# Substitutions in a minibinder against the acetolactate synthase small subunit

The target is the small subunit of acetolactate synthase from Clostridia.

Target sequence: MSNDINQQFAVSIIVSNQSGTLTRISSLFSQRNFNIDSFTCGVTNNPEVSRMTITATGDVNKKEQLLKQITKLYDVKKVELMTCENTILRELLIAKVNAKGESLQTILDAANVFRSKVVDMSPESVCIEMTGESSKLNAFLTYIAPYGILEYCRTGLIAVERGSKCLYGVK

Starting binder sequence: GLRLDAGDGFILVFPGESIDDYIAEAKEYKRLARRWLRRNANAADDLDNLRHNKRFVRRYVRALERAIAQLRRMQ

The two are predicted to dock like this:
């Protein structure tokens, strides 16, 4: 029951003025009891707008109303629900991992297996940079956890629809 | 302990209590890094992540060599 009700989803939002708009969007998620799992925002090739990608978890029955409310905000130009089947989803991770003594070999080998990059080394730790889908990043973190994760930072997903269709600016 | 700027973006931290300790620690760190490089010496260079990682580890080894030289001057 609960798994079928609460689901994670991703939405892309085109806004004309991101100042203040983030607060209004965040309030709508909160009012509907949606938990924002990640948020990204950046410039686009169109200087008049910015693109946000939000992943959130909440009641699937309330999702449509949330999206409609976001669309009604003055500065919001487009809202689109992103589905896994038609969307490229990517995220950056930097993880700091214990690499004392003999662990160094194993951590460097793990970086190779997961096709990631070493971006810092010290006698006690290694920082590894990885990009990919959430499942790849999660698998990596699970794999290295027994050796000790000192800290990590994840950007949150960005989302782009496959093919030539554009969210904004084609029409 | 000692915090040492070894150049090329490497700041090394040594937990020991004397210059001799720091040198021994740096040599052990270098031994471990070189062992990995030997194990991967014949790995294909056409994999971007492997090529990048081998280069990074070589830079780390050179930083440790610079650190050892600096520590010897402190004796």
């Amino acid at each position: 029951m609960s798994n079928d009700i609460n689901q994670q989803f991703a939405v892309s939002i085109i806004v004309s003025n991101q100042s203040g708009t983030l607060t209004r969007i965040s309030s709508l998620f909160s009012q509907r009891n949606f938990n924002i799992d990640s948020f990204t925002c950046g410039v686009t090739n169109n200087p008049e707008v910015s693109r946000m990608t939000i992943t959130a978890t909440g009641d699937v029955n309330k999702k449509e109303q949330l999206l409609k409310q976001i669309t009604k905000l003055y500065d919001v130009k487009k809202v689109e629900l992103m589905t896994c089947e038609n969307t490229i989803l990517r995220e950056l991770l930097i993880a700091k991992v214990n690499a004392k003594g003999e662990s160094l070999q194993t951590i460097l080998d793990a970086a190779n297996v997961f096709r990631s990059k070493v971006v810092d080394m010290s006698p006690e730790s290694v920082c590894i940079e990885m990009t990919g889908e959430s499942s790849k990043l999660n698998a990596f973190l699970t794999y290295i956890a027994p050796y000790g994760i000192l800290e990590y930072c994840r950007t949150g997903l960005i989302a782009v629809e496959r093919g030539s269709k554009c969210l904004y600016g084609v029409k | 302990g000692l915090r040492l700027d070894a150049g090329d973006g490497f700041i090394l931290v040594f937990p020991g209590e004397s210059i001799d300790d720091y040198i021994a620690e740096a040599k052990e760190y270098k031994r471990l890094a070189r062992r990995w490089l030997r194990r991967n010496a014949n790995a294909a260079d056409d994999l971007d992540n492997l090529r990048h990682n081998k280069r990074f580890v070589r830079r780390y080894v050179r930083a440790l060599e610079r650190a050892i030289a600096q520590l010897r001057r402190m004796q």

Every structure and binding outcome described here came from prediction, and nothing was measured.

1. The first mutant combined Val13Ala, Arg35Leu, Arg39Gln and Asn53Ala, and it came out far behind the starting design, the initial reference, in the prediction. It could not be placed reliably on the target, so only the old contacts offer clues. On the binder's first helix, Arg35 had formed a salt bridge with target Glu102, and Arg39 a hydrogen bond with Gln105. On the second helix, Asn53 had hydrogen-bonded to target Asn112 and to the backbone of Ser116 and Val118. Val13, on a strand, had only grazed target Pro123. Leucine cannot form a salt bridge and alanine has no polar side chain, so the loss of polar anchors is a plausible cause, although no single substitution could be blamed.

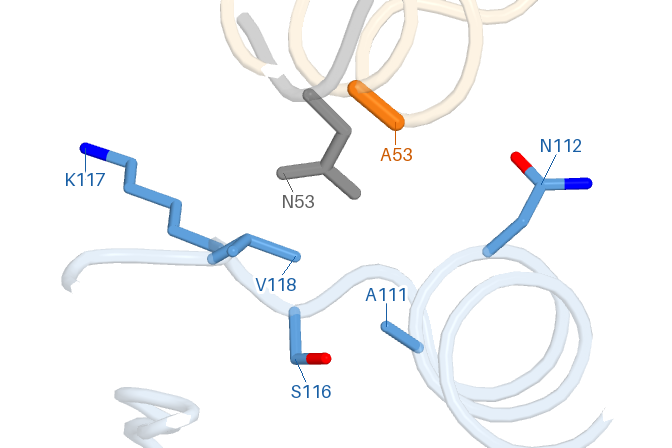
Asn53Ala is shown near target Asn112, Ser116 and Val118, with the old side chain in gray, the new one in orange and the target's residues in blue. The close-ups each come from a single predicted structure, whose polar contacts are dashed; the text follows the consensus of the predictions, so the two can differ.

2. Val13Ile, Asp48Glu, Leu50Val and Phe56Ile together raised the predicted affinity, and this mutant became the reference. On the second helix, Asp48 had lacked a steady partner, whereas Glu48, one methylene longer, reached target Lys117 to form a salt bridge. Val50 sat against target Asn112, which leucine had hardly reached. Ile56 kept the phenylalanine's contacts with target Val118 and Val119 but gave up Asp120 and Met121, and Ile13 remained at the fringe of Pro123. Elsewhere, binder Phe10 met target Met121, and binder Asn49 gained a hydrogen bond to the Ser116 backbone. The new charge pair and the closer fit at position 50 may both have contributed, but neither was tested alone.

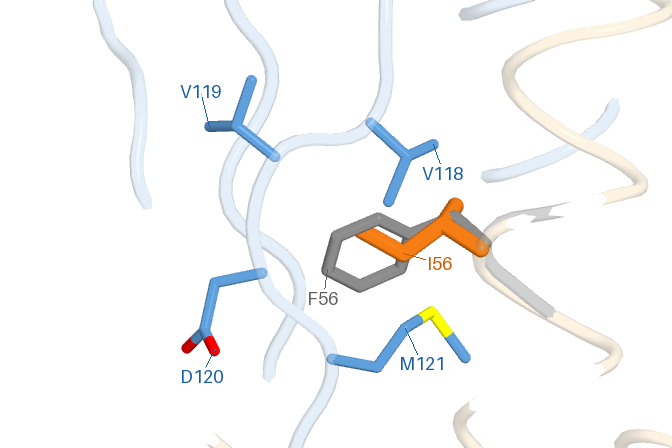
Phe56Ile is shown beside target Val118, Val119, Asp120 and Met121.

3. With Glu28Tyr alone, the predicted affinity was much lower, and the reference stayed as it was. Glu28, on the binder's first helix, had made no lasting contact with the target. The tyrosine lay against target Gly101, where the absence of a side chain can leave room for a flat ring. However, the binder shifted on the target, and its strand residues Phe10 and Leu12 lost their contacts with Met121 and Pro123, respectively. In this sequence, the new contact apparently came at the expense of the fit elsewhere.

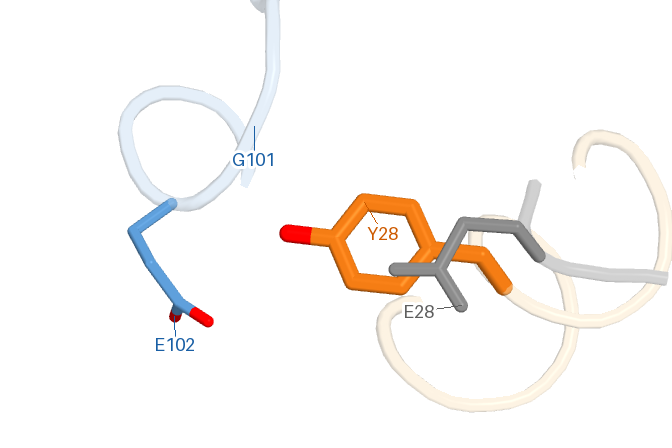
Glu28Tyr is shown with target Gly101 and Glu102.

4. Leu47Ala left the predicted affinity about where it was and was not adopted. Leu47, in the loop before the binder's second helix, had rested against target Arg115, and the much shorter alanine only brushed it. Since trimming the side chain made so little difference, this contact probably contributed little.

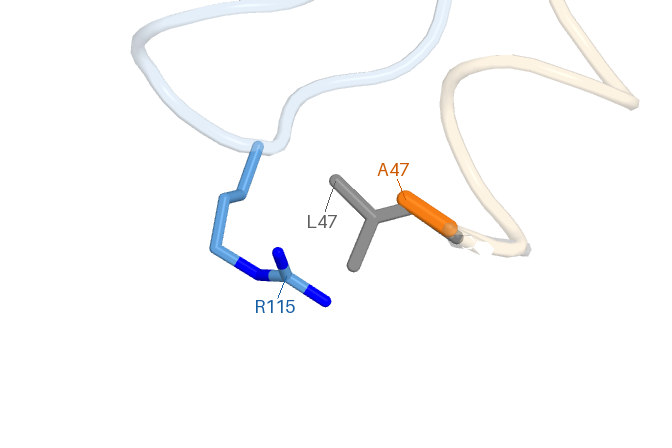
Leu47Ala is shown next to target Arg115.

5. Asn49Asp was expected to hurt binding, so the reference kept its asparagine. From the binder's second helix, Asn49 had leaned on target Arg115 and hydrogen-bonded to the backbone of Asn112 and Ser116. Aspartate stayed against Arg115 and formed a salt bridge with it, but the backbone bonds disappeared. An asparagine amide can donate hydrogen bonds to carbonyl oxygens, which a charged aspartate cannot do. Those bonds seem to have been worth more than the added charge pair.

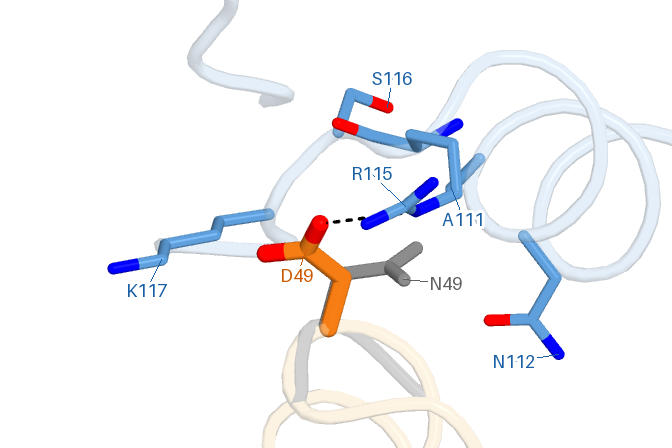
Asn49Asp is shown among target Asn112, Arg115 and Ser116.

6. The pair Glu28Tyr and Tyr29Leu came out ahead in the prediction, and both were carried into a new reference. Tyr28 again lay against target Gly101, while Leu29 took over the old tyrosine's contact with Pro123. The binder's strand also engaged the target differently: Ile13 made a backbone hydrogen bond to Ser122, Phe14 met Pro123, and Pro15, just beyond the strand, met Glu124. Phe10 lost its firm contact with Met121. This mutant differed from mutant 3 only at position 29, so leucine there turned a large predicted loss into a gain. Perhaps the smaller side chain let the strand settle while Tyr28 was in place. Whether Leu29 would have helped without Tyr28 was not tested.

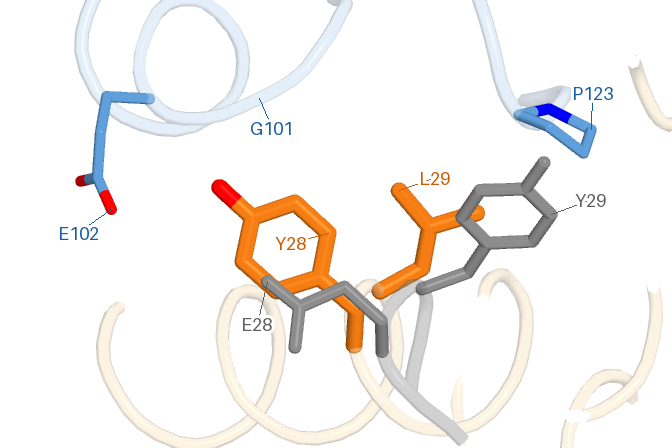
Glu28Tyr and Tyr29Leu are shown with target Gly101, Glu102 and Pro123.

7. A mutant carrying Leu12Val, Glu25Phe, Leu29Val and Leu47Asn had lower predicted affinity and was set aside. Val12 on the strand and Val29 on the first helix both still touched target Pro123, and Phe25 pressed against it where glutamate had scarcely reached. Asn47 largely let go of target Arg115, although binder Asn49 gained a hydrogen bond to that residue's backbone. Meanwhile, the contacts newly made by Ile13, Phe14 and Pro15 in mutant 6 all vanished. Reshaping several side chains around one proline may have unseated the strand, but their separate effects are unknown.

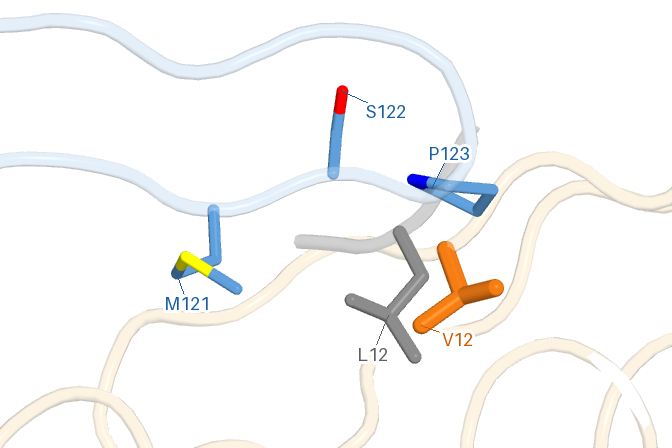
Leu12Val is shown near target Met121, Ser122 and Pro123.

8. Ala44Asp was expected neither to help nor to hurt, and the reference was unchanged. Position 44 lies in the loop between the binder's helices, and neither alanine nor aspartate held a contact with the target. The added negative charge presumably faced solvent.

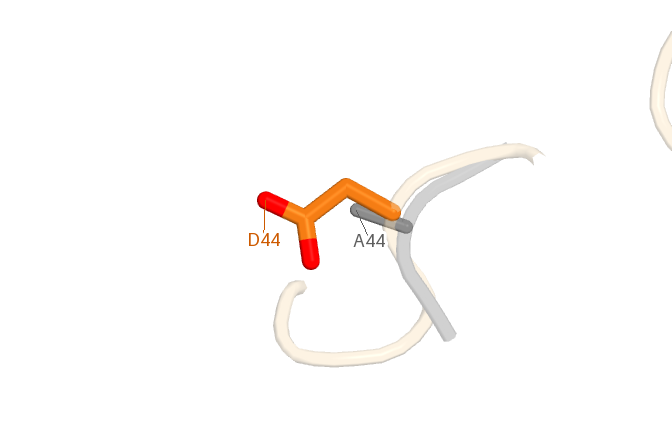
Ala44Asp is shown with no target residue close enough to be drawn.

9. Leu12Gln with Tyr60Phe fell far behind in the prediction, and neither was kept. No trustworthy model of the complex emerged. In the reference, binder Leu12 had lain against target Pro123, and Tyr60, on the second helix, against Met121 and Ser122. Glutamine put a polar amide where a hydrocarbon had met the proline ring, while phenylalanine kept the aromatic ring but dropped its hydroxyl. Either could have disturbed this end of the interface.

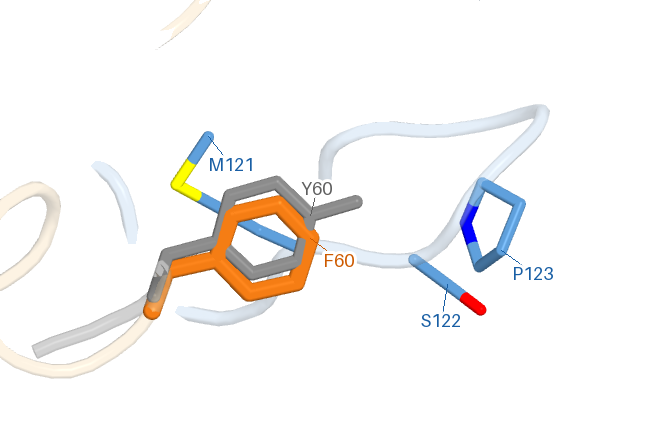
Tyr60Phe is shown near target Met121, Ser122 and Pro123, with the mutant laid onto the reference's pose.

10. Predicted affinity dropped sharply for the combination of Leu12Ile, Leu29Ile, Arg35Trp and Asn49Lys, leaving the reference in place. Here too the binder's position was uncertain, so any explanation rests on the earlier contacts. Both leucines had touched target Pro123, and isoleucine branches closer to the backbone, which changes the shape on offer. Tryptophan could not replace the salt bridge from Arg35 to target Glu102. Lysine removed the amide that had bonded to the target's Asn112 backbone and would have brought a positive charge near Arg115. Any of these might have been costly.

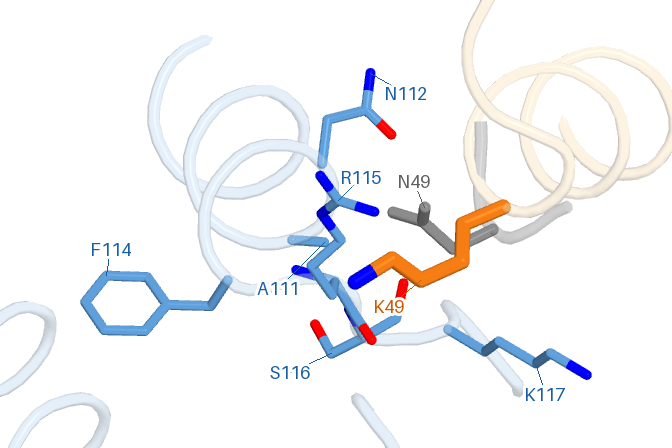
Asn49Lys is shown near target Asn112, Arg115 and Ser116, with the mutant superimposed on the reference's pose.

11. The single substitution Phe10Ile came out behind in the prediction and was dropped. Phe10, on the binder's strand, had only skimmed target Met121, and isoleucine made no steady contact at all. Binder Leu32 gained a backbone hydrogen bond with target Gln105, and Ile56 reached Met121. However, Leu12 lost target Pro123, Ile13 lost its bond to Ser122, and Pro15 lost Glu124. Phenylalanine may therefore have mattered more for positioning the strand than for its own contact.

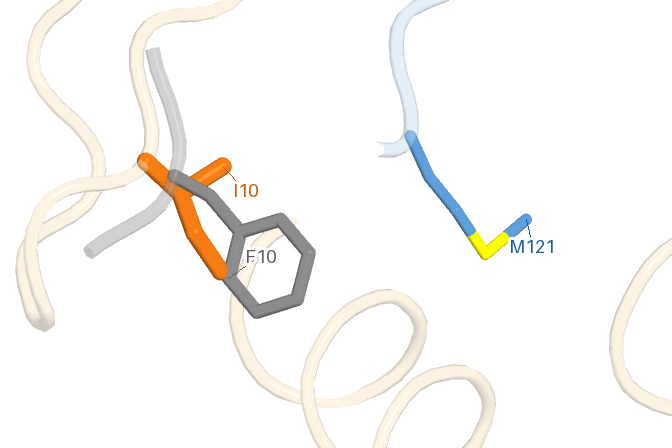
Phe10Ile is shown with target Met121.

12. Ile13Val was expected to help binding, and this mutant became the reference. It restored the starting residue at this strand position. Valine kept the backbone hydrogen bond to target Ser122, and binder Ile11 gained a backbone bond to the same serine. Both valine and isoleucine suit strands, but having one carbon fewer may have let the backbone lie closer to the target. The result also hinted that Val13Ile had not driven the gain in mutant 2, although the surrounding sequence had since changed.

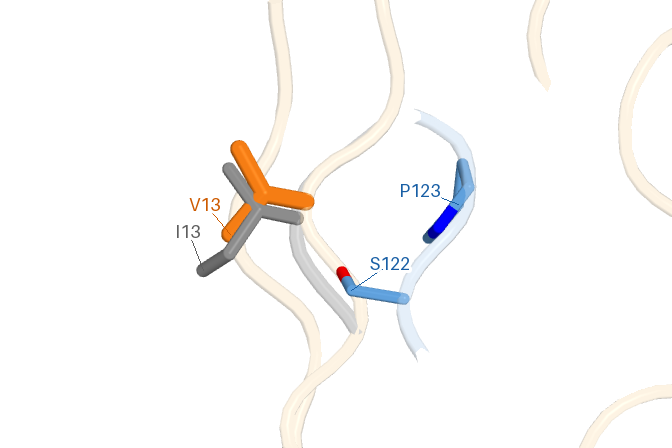
Ile13Val is shown beside target Ser122 and Pro123.

13. Val50Ile lowered the predicted affinity, and valine was retained. Both side chains sat against target Asn112 from the binder's second helix, so the contacts did not explain the difference. A preference for a compact residue is possible, and would fit the earlier gain in the mutant that replaced Leu50 with valine.

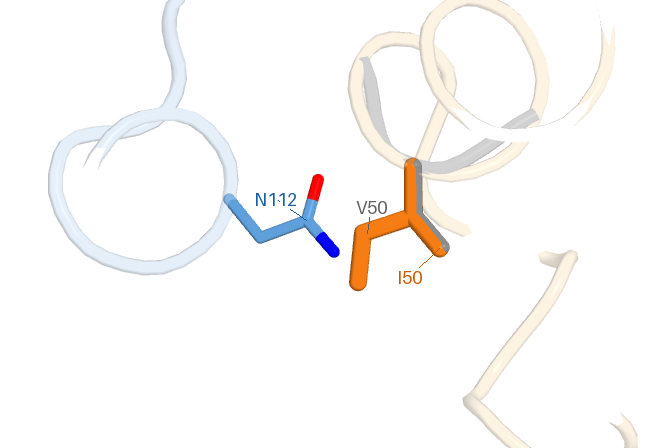
Val50Ile is shown next to target Asn112.

14. The prediction put Ala43Glu behind the reference, which was kept. Neither residue at this binder loop position had a steady contact with the target. An effect on the loop's shape or charge is conceivable, but the contacts gave no explanation.

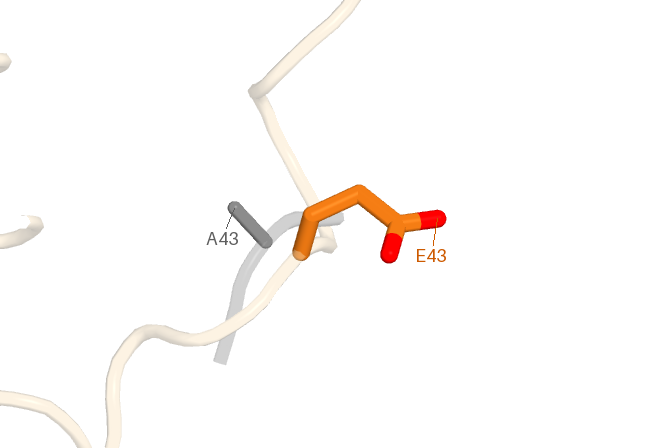
Ala43Glu is shown without target residues, as none is near enough to be drawn.

15. Phe10Tyr, Leu12Tyr, Leu32Phe and Ile56Val together were expected to hurt binding severely, and none was carried forward. On the binder's helices, Phe32 kept leucine's contacts with target Gly101 and Glu102 and added a backbone hydrogen bond to Gln105, while Val56 held Val118 and traded Val119 for Met121. On the strand, neither tyrosine kept a hold on the target, so the contact from position 12 to Pro123 was gone. Ile11 and Val13 also lost their backbone bonds to target Ser122, and Phe14 left Pro123. The release of the strand was the likeliest cause, though it could not be assigned to one substitution.

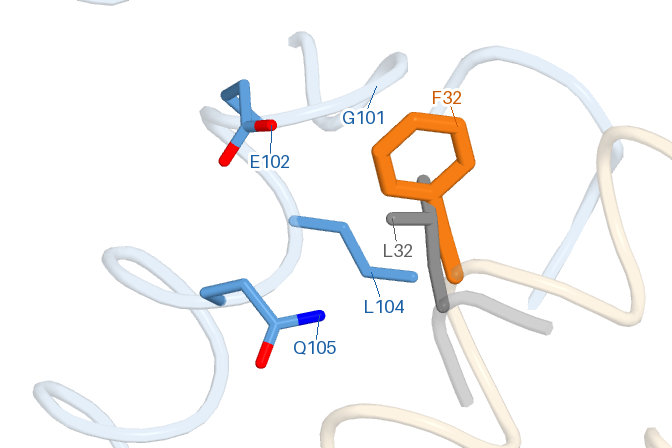
Leu32Phe is shown with target Gly101, Glu102, Leu104 and Gln105.

16. Ala44Asp, now made in the reference containing Val13, came out about level in the prediction and was not adopted. As before, neither side chain at this loop position engaged the target. Binder Leu47 lost its contact with target Arg115 at no evident cost, in line with mutant 4.

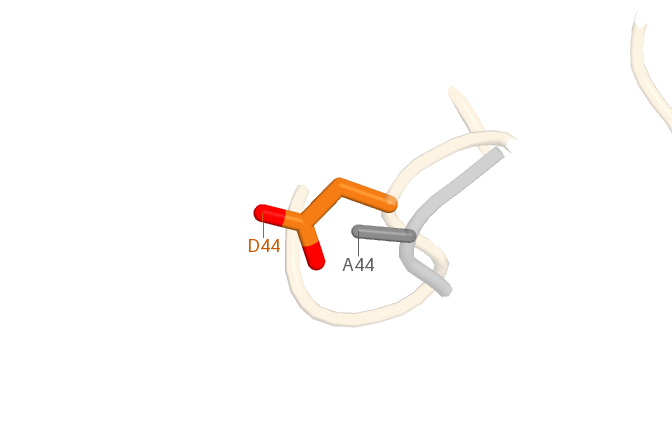
Ala44Asp is shown on its own, with no target residue within drawing range.

The best design overall was mutant 12, which came out far ahead of the start in the prediction and had a confidently modelled interface. It differed from the starting binder by Glu28Tyr, Tyr29Leu, Asp48Glu, Leu50Val and Phe56Ile.

Final binder sequence: GLRLDAGDGFILVFPGESIDDYIAEAKYLKRLARRWLRRNANAADDLENVRHNKRIVRRYVRALERAIAQLRRMQ

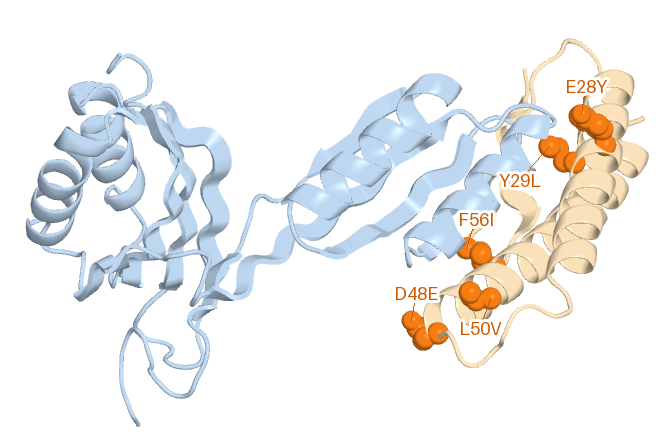
The whole final complex is shown with the target in pale blue, the binder in pale orange and the side chains that differ from the start as orange spheres.

The predictions favor a binder whose second helix follows the target from Asn112 to Ser122. They favor an amide at binder position 49 for bonding to the target backbone, and probably also at 53, which was changed only in combination. The best design also had Glu48 paired with target Lys117, a compact Val50 against Asn112, and His52 bonded to the Val118 backbone. Ile56, Val57 and Tyr60 supplied nonpolar surface for target Val118, Val119, Leu108 and Met121.

On the first helix, the predictions favor Tyr28 against target Gly101 when it is accompanied by Leu29 against Pro123. Leu32 covered target Gly101 and Glu102, Trp36 lay on Gln105 and Leu108 and hydrogen-bonded to Asp109, and Arg35 and Arg39 paired with Glu102 and Asp109, respectively. These last four residues were never varied alone, so their individual importance is uncertain.

On the binder's strand, the predictions favor backbone hydrogen bonds from positions 11 and 13 to target Ser122, with valine at 13, phenylalanine at 10, and nonpolar Leu12 and Phe14 against Pro123. They disfavor combinations that loosen this strand or strip the polar anchors, as well as aspartate at 49, isoleucine at 50, glutamate at 43, and Tyr28 next to Tyr29. The substitutions tried alone at loop positions 44 and 47 made little predicted difference.